The target is a DUF7674 family protein from Chitinophagaceae.

Target sequence: MLNQYEVPALIADEFPEIREPLAKLSNNGNITKVVEVFARYTEENVHDHNLHIVEKCMKLADRIYVKGNEIVKNAIENVFIFSFSTMRHLCNRVEWRIIQARIPVTLYSTYIKQVNHSED

Starting binder sequence: MFTEEQREKFLARLQRFQERAAEMREQGEDTEVFDHYVSLFLDMIAEPEGFSEEDLERTADNIEELAARQ

Backbone model:
Amino acid sequence: MLNQYEVPALIADEFPEIREPLAKLSNNGNITKVVEVFARYTEENVHDHNLHIVEKCMKLADRIYVKGNEIVKNAIENVFIFSFSTMRHLCNRVEWRIIQARIPVTLYSTYIKQVNHSED
Amino acid sequence: MFTEEQREKFLARLQRFQERAAEMREQGEDTEVFDHYVSLFLDMIAEPEGFSEEDLERTADNIEELAARQ
């Protein structure tokens, strides 16, 4: 299983532009903050219409979610998947339809359960 | 825009997914996520702008994966 100390390097290797903020977090095991940096990077790329980068983010988040230990999985669920609602609001209708279709099935299934079991 | 042949292919897959969803409901299975994906697939066929054939194939494969997890 992937632990919280291994995640920052995985993200930084794929996305060097956020390597510095991730490096500051790597020794603390603060997986929530690590995933916050990753989620905000993903949101920025949604805002900037960089759908190829967004797809790469979704694929990496899926690998981290599937292979992660319980602490890592909880951080992906509570921060990254939870941020899909923010990403939706950053998109026009056409962009969101494309992003939905490209979110890996495990992540999107989890998101749908979050939405359907919320009071909204 | 999809060719008529592509569209007919995707509509045939959609029909099979809808039949599978009905079977799952009759068996008392939870179809919540499956129904959402089938609805997404239907919407992609109905409004294909912005989607490639690969996008539709990937969504259909995801639906099949969800069916296999049951």

All structures and outcomes here were computed rather than measured, so every statement about binding is a prediction drawn from a modelled interface.

## Trial 1: R58A

R58, on the binder's third helix, sat close to the target's R102, putting like charges side by side. With alanine in its place, predicted affinity rose sharply, and R58A became the parent.

A58 rested against the target's A101. Removing the arginine probably relieved the repulsion and let the helix settle closer. Contacts shifted elsewhere too: the binder's D30 and E32 gained salt bridges to the target's K113, and its F51 reached V94. Meanwhile, binder Y37 left V105, M44 left A101, and E47 lost its salt bridge to R97.

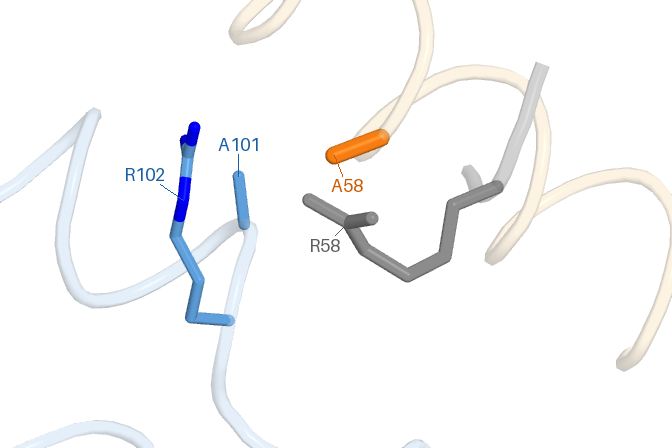
R58A beside target A101 and R102, with the old side chain in gray, the new one in orange and target residues in blue. Throughout, dashed lines are the polar contacts of just the one model drawn; the description keeps to bonds found in a majority of the models.

## Trial 2: D43T

The binder's D43, on helix 2, formed a salt bridge with the target's R97 and a backbone hydrogen bond with R93. The threonine variant underperformed in silico and was dropped.

T43 still touched R97 but had no charge to pair with it, which likely explains the loss. The parent's salt bridges to the target's K113 also disappeared, and new hydrogen bonds from binder H36 and Y37 evidently did not compensate.

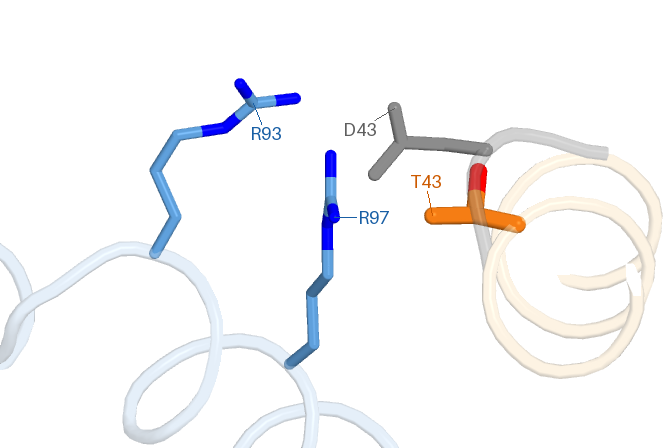
D43T with target R93 and R97.

## Trial 3: A58Y

This mutation put tyrosine at binder position 58, where alanine lay against the target's A101. The modelled interface deteriorated badly, so the alanine stayed.

Y58 leaned on the target's R102 instead. The binder's N62 lost its hydrogen bond to the backbone of A101, and D43 its salt bridge to R97. With both arginine and tyrosine faring much worse than alanine, this site seems to have little room for a large side chain.

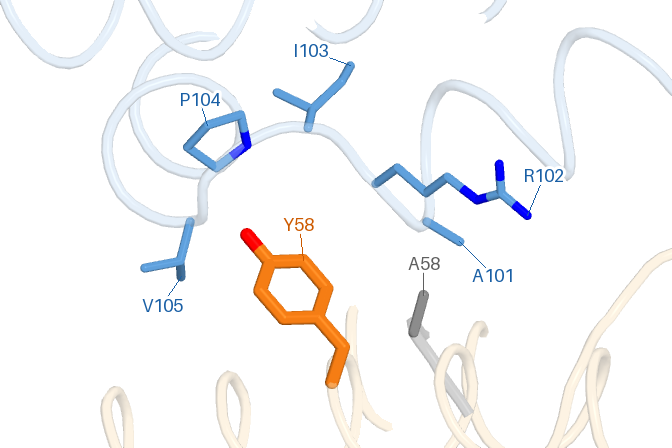
A58Y with the target stretch from A101 to V105.

## Trial 4: R13M + Y37H + S39D + F51Y

Neither R13 nor S39 of the binder made lasting contact with the target. Y37 lay against the target's Y108, while F51, in the loop between helices 2 and 3, covered R93, V94, R97 and I98. Together the mutations brought a predicted gain, and this design became the parent.

M13 and D39 remained out of steady contact, and H37 stayed on Y108. Y51 left R93 but kept the other contacts and added a hydrogen bond to R97. The binder's D43 and M44 also nestled against R97, although the salt bridges to K113 were lost. Tighter engagement of that arginine is a plausible explanation, but no single mutation can take the credit.

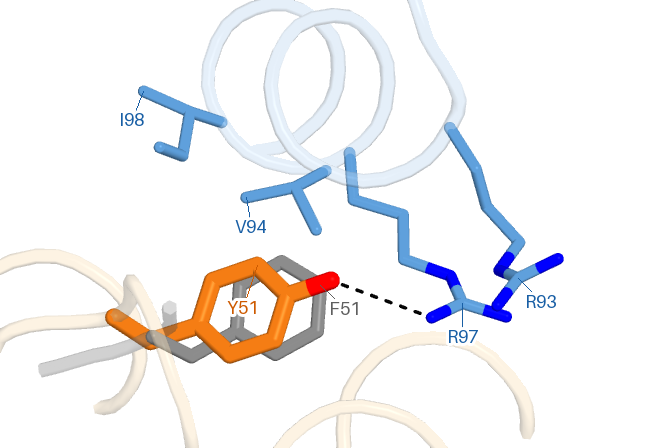
F51Y with target R93, V94, R97 and I98.

## Trial 5: N62V

N62, on binder helix 3, hydrogen-bonded to the backbone of the target's A101 and touched V105. Valine produced a large predicted loss and was not kept.

The variant could not be placed reliably on the target. Valine cannot make the side-chain hydrogen bond, so it may have left a backbone group covered but without a partner.

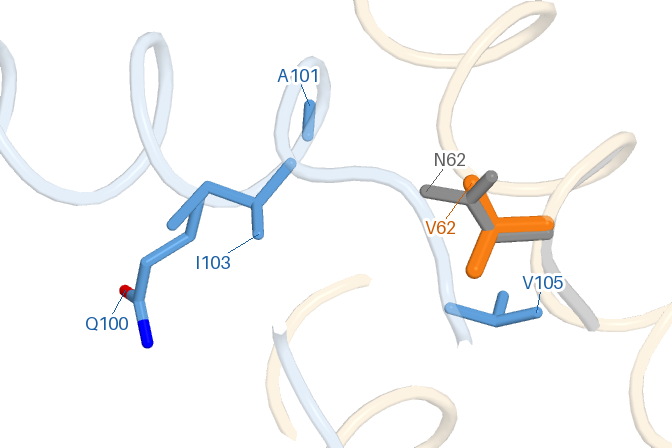
N62V laid onto the parent's pose, with target Q100, A101, I103 and V105.

## Trial 6: H36Y

The binder's H36, on helix 2, lay against the target's Y108 and I112 and hydrogen-bonded to Y108. Predicted affinity fell with tyrosine, and the parent was retained.

Y36 touched the same residues without the hydrogen bond. The contacts alone do not settle the cause, but the larger ring may have fitted this surface less well.

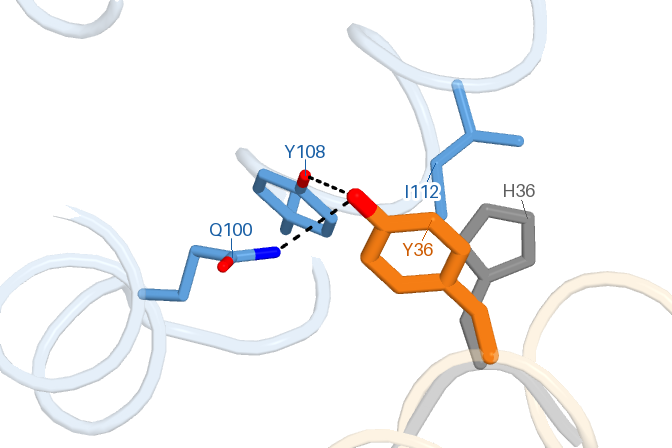
H36Y with target Q100, Y108 and I112.

## Trial 7: E47R + D55E + A58F + R69M

In the binder's loop, E47 formed salt bridges with the target's R93 and R97. On helix 3, D55 paired with R102 and touched I98, A58 met A101, and R69 hydrogen-bonded to T106. The combination fell far short of the parent in silico and was discarded.

No dependable pose emerged. R47 would bring positive charge to an already positive patch, and F58 would add bulk where tyrosine had fared poorly. Either could have contributed, though their effects cannot be separated from the rest.

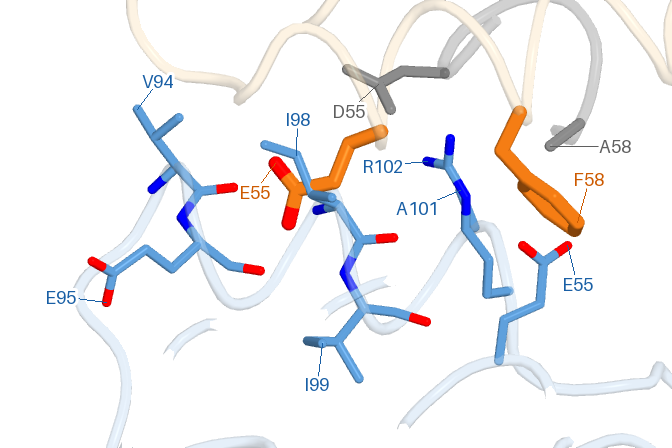
D55E and A58F laid onto the parent's pose, with target residues including I98, A101 and R102.

## Trial 8: T59Y

T59, on binder helix 3, only grazed the target's A101. Tyrosine here was expected to reduce affinity greatly and was not carried forward.

The model no longer settled on a binding arrangement. A lightly touching residue need not have free space around it, and the ring may have crowded the close approach of helix 3.

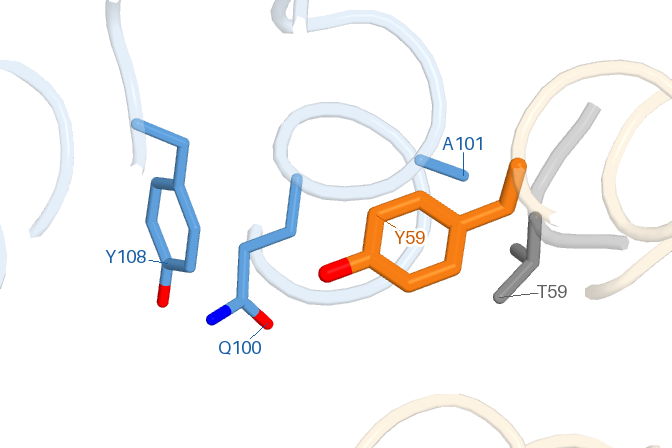
T59Y with target Q100, A101 and Y108.

## Trial 9: H36R + L40V + D43E + D55M

The binder's H36 engaged the target's Y108 and I112, and L40 lay against R97 and Q100. D43 and D55 formed salt bridges with R97 and R102, respectively. Predicted affinity dropped steeply, leaving the parent unchanged.

The variant's placement was too uncertain to read contacts from. M55 removed an acidic partner for R102, V40 and E43 altered the reach of side chains around R97, and R36 put a long, charged group on a largely hydrophobic patch. Which mattered most is unknown.

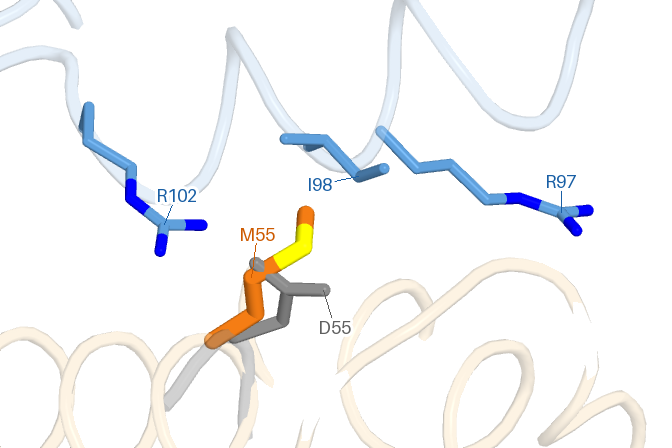
D55M laid onto the parent's pose, with target R97, I98 and R102.

## Trial 10: H36L

Here leucine replaced the binder's H36, with its hydrogen bond to the target's Y108 and its contacts with Y108 and I112. The modelled interface was about as good as before, and the parent kept its place.

L36 covered both target residues without a hydrogen bond. Elsewhere, binder N62 gained a hydrogen bond to the backbone of I103, and E32 left I112. The histidine's bond therefore looks dispensable, which suggests that size or shape was behind the tyrosine result.

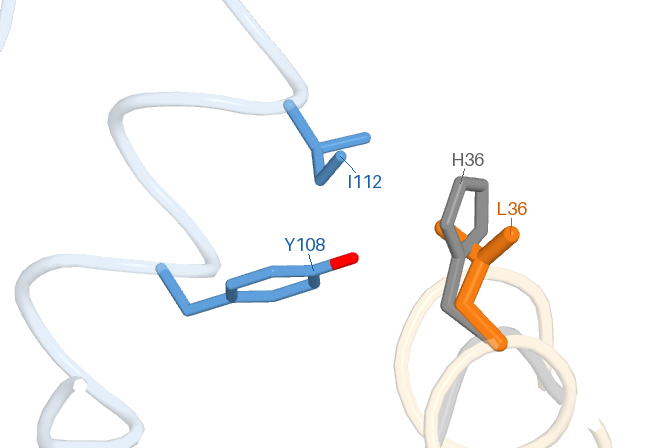
H36L with target Y108 and I112.

## Trial 11: V33R

V33, near the start of binder helix 2, rested on the target's S109. The arginine variant underperformed by a wide margin in silico and was set aside.

The binder adopted a different pose, in which R33 formed a salt bridge with the target's E119. Arginine may have been too long for the space beside S109, and the new ion pair apparently could not make up for the original fit.

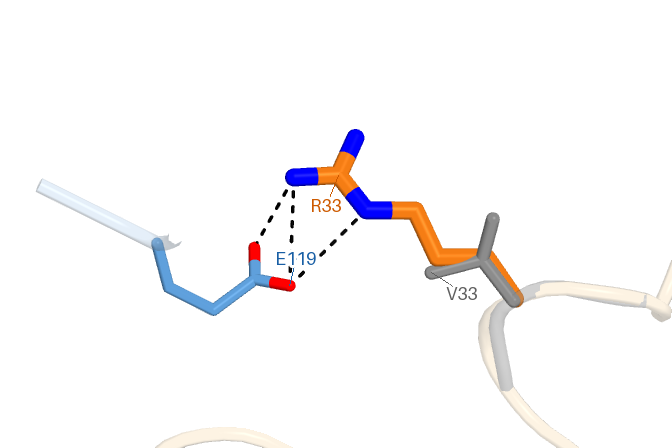
V33R with target E119, the parent binder laid onto the new pose.

## Trial 12: Y51S

The binder's Y51 covered the target's V94, R97 and I98 and hydrogen-bonded to R97. Serine led to a large predicted loss, so tyrosine remained.

S51 scarcely reached R97, and the binder's D43 lost its hold on that arginine as well. Serine has a hydroxyl but lacks the length to deliver it and the ring to cover V94 and I98. Losing that coverage probably loosened this end of the interface.

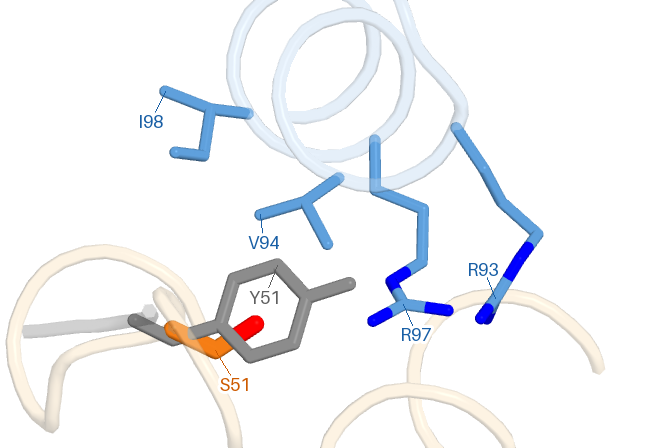
Y51S with target R93, V94, R97 and I98.

## Trial 13: E47M

E47, in the binder's loop, paired with the target's R93 and R97. With methionine the modelled interface deteriorated, and the mutation was dropped.

M47 had no persistent target contact. The position appears to contribute through charge, which a neutral side chain of similar length could not supply.

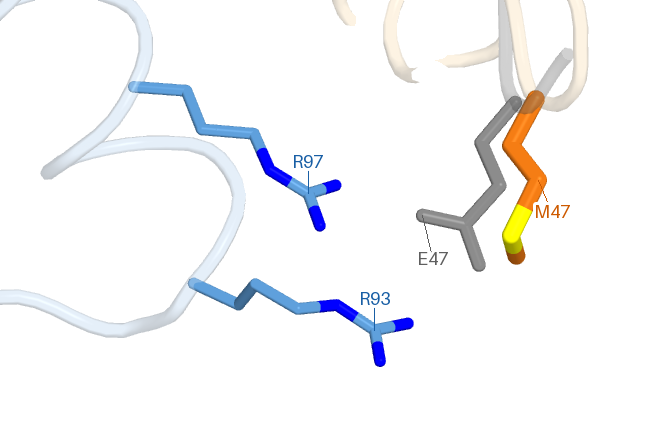
E47M with target R93 and R97.

## Trial 14: L40F + E47D + E54Q + L66K

The binder's L40 contacted the target's R97 and Q100, and E47 bridged to R93 and R97. On helix 3, E54 just brushed R102, while L66 lay against V105. Predicted affinity fell heavily, and none of these mutations was kept.

The complex could not be modelled with confidence. F40 may have crowded the middle of the interface, D47 shortened an acid's reach, Q54 removed a charge near R102, and K66 placed one beside a valine. The trial does not distinguish among these possibilities.

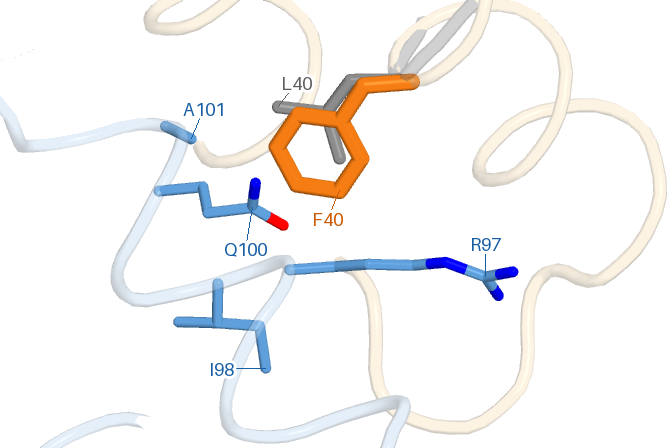
L40F laid onto the parent's pose, with target R97, I98, Q100 and A101.

## Trial 15: N62L

Leucine was tried in place of the binder's N62, which touched the target's V105 and hydrogen-bonded to the backbone of A101. The result was a severe predicted loss, and asparagine stayed.

As with valine, no reliable pose was found. Leucine is close to asparagine in shape and suits helices well, so the missing polar amide is the likeliest explanation for both results.

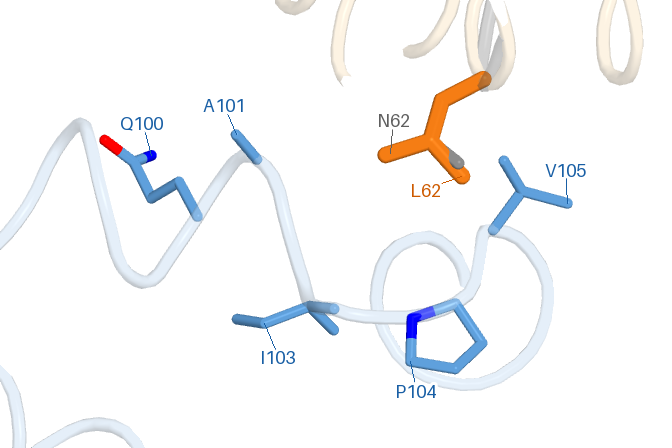
N62L laid onto the parent's pose, with target residues including A101, I103 and V105.

## Trial 16: Y51L

This mutation put leucine at binder position 51, where tyrosine spanned the target's V94, R97 and I98 and hydrogen-bonded to R97. The variant underperformed in silico, though less severely than the serine one, and was not adopted.

L51 kept V94 and I98 but lost R97, as did the binder's M44. Hydrophobic bulk thus seems to do part of the job, with tyrosine's ring and hydroxyl adding the grip on the arginine.

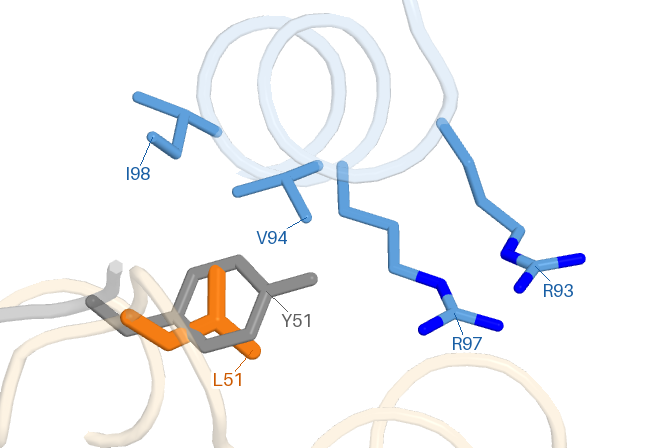
Y51L with target R93, V94, R97 and I98.

## Trial 17: E49H

The binder's loop residue E49 made only glancing contact with the target's V94. Histidine left predicted affinity essentially unchanged, and the parent stood.

H49 was just as marginal a contact. Unlike nearby E47, this glutamate had no salt bridge to the target to lose, which probably explains the tolerance.

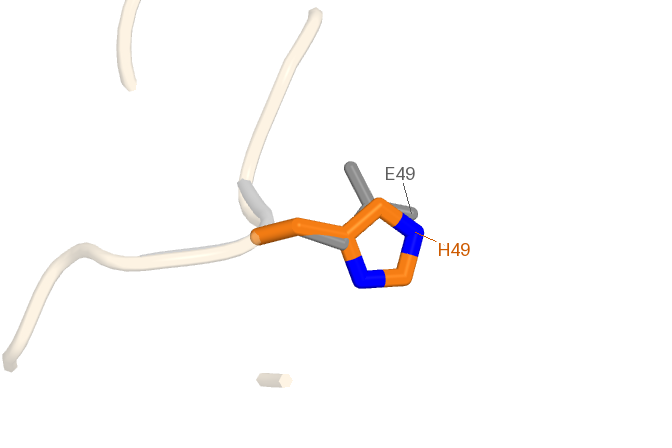
E49H, with no target residue close enough to be drawn.

## Trial 18: L40Y + Y51S + D55V + N62T

In the parent, binder L40 touched the target's R97 and Q100, and Y51 covered V94, R97 and I98. D55 engaged I98 and R102, while N62 met V105 and the backbone of A101. This set was expected to reduce affinity substantially and was discarded.

Its position on the target was left uncertain. Y51S had already caused a large predicted loss alone and might be explanation enough. Added bulk at 40, lost charge at 55 and the missing amide at 62 may have compounded it.

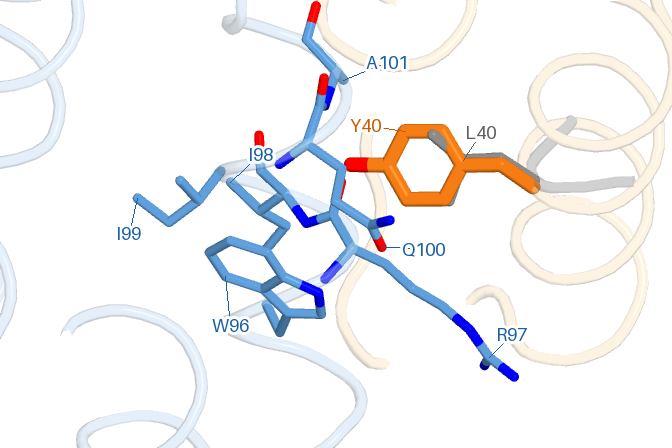
L40Y laid onto the parent's pose, with the target stretch from W96 to A101.

## The final design

The best design was the one from trial 4, carrying R13M + Y37H + S39D + F51Y + R58A. It far outperformed the starting binder in silico, and its interface was predicted with confidence.

Final binder sequence: MFTEEQREKFLAMLQRFQERAAEMREQGEDTEVFDHHVDLFLDMIAEPEGYSEEDLEATADNIEELAARQ

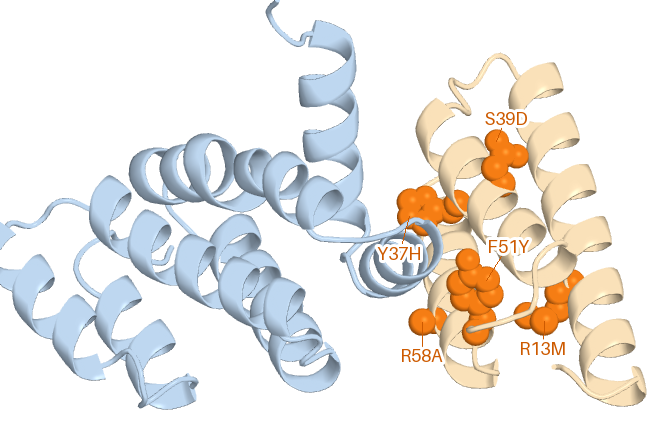
The final complex, with the target in pale blue, the binder in pale orange and side chains that differ from the start as orange spheres.

## What this target wants from a binder

The predictions favor acidic side chains facing the target's arginines: binder D43 for R97, and E47 for R93 and R97. D55 pairs with R102, though it was changed only in combinations. Position 51 is best served by an aromatic residue that covers V94 and I98 and also reaches R97, as tyrosine does. L40 and M44 complete the modelled surroundings of R97, but neither was tested alone.

Around the target's A101, the models prefer a close fit, with alanine at binder position 58, a small residue such as threonine at 59, and asparagine at 62 to hydrogen-bond to the backbone. Further along helix 3, E65 and L66 meet the target's V105 and R69 bonds to T106, although their individual contributions are unknown. On helix 2, a compact V33 suits the target's S109, and either histidine or leucine at 36 covers Y108 and I112. Position 49 appears tolerant.

The predictions argue against positive charge beside the target's arginines, neutral replacements at binder 43 or 47, and a smaller side chain at 51. They also disfavor bulky residues at 33, 58 or 59, tyrosine at 36, and hydrophobic substitutes for N62.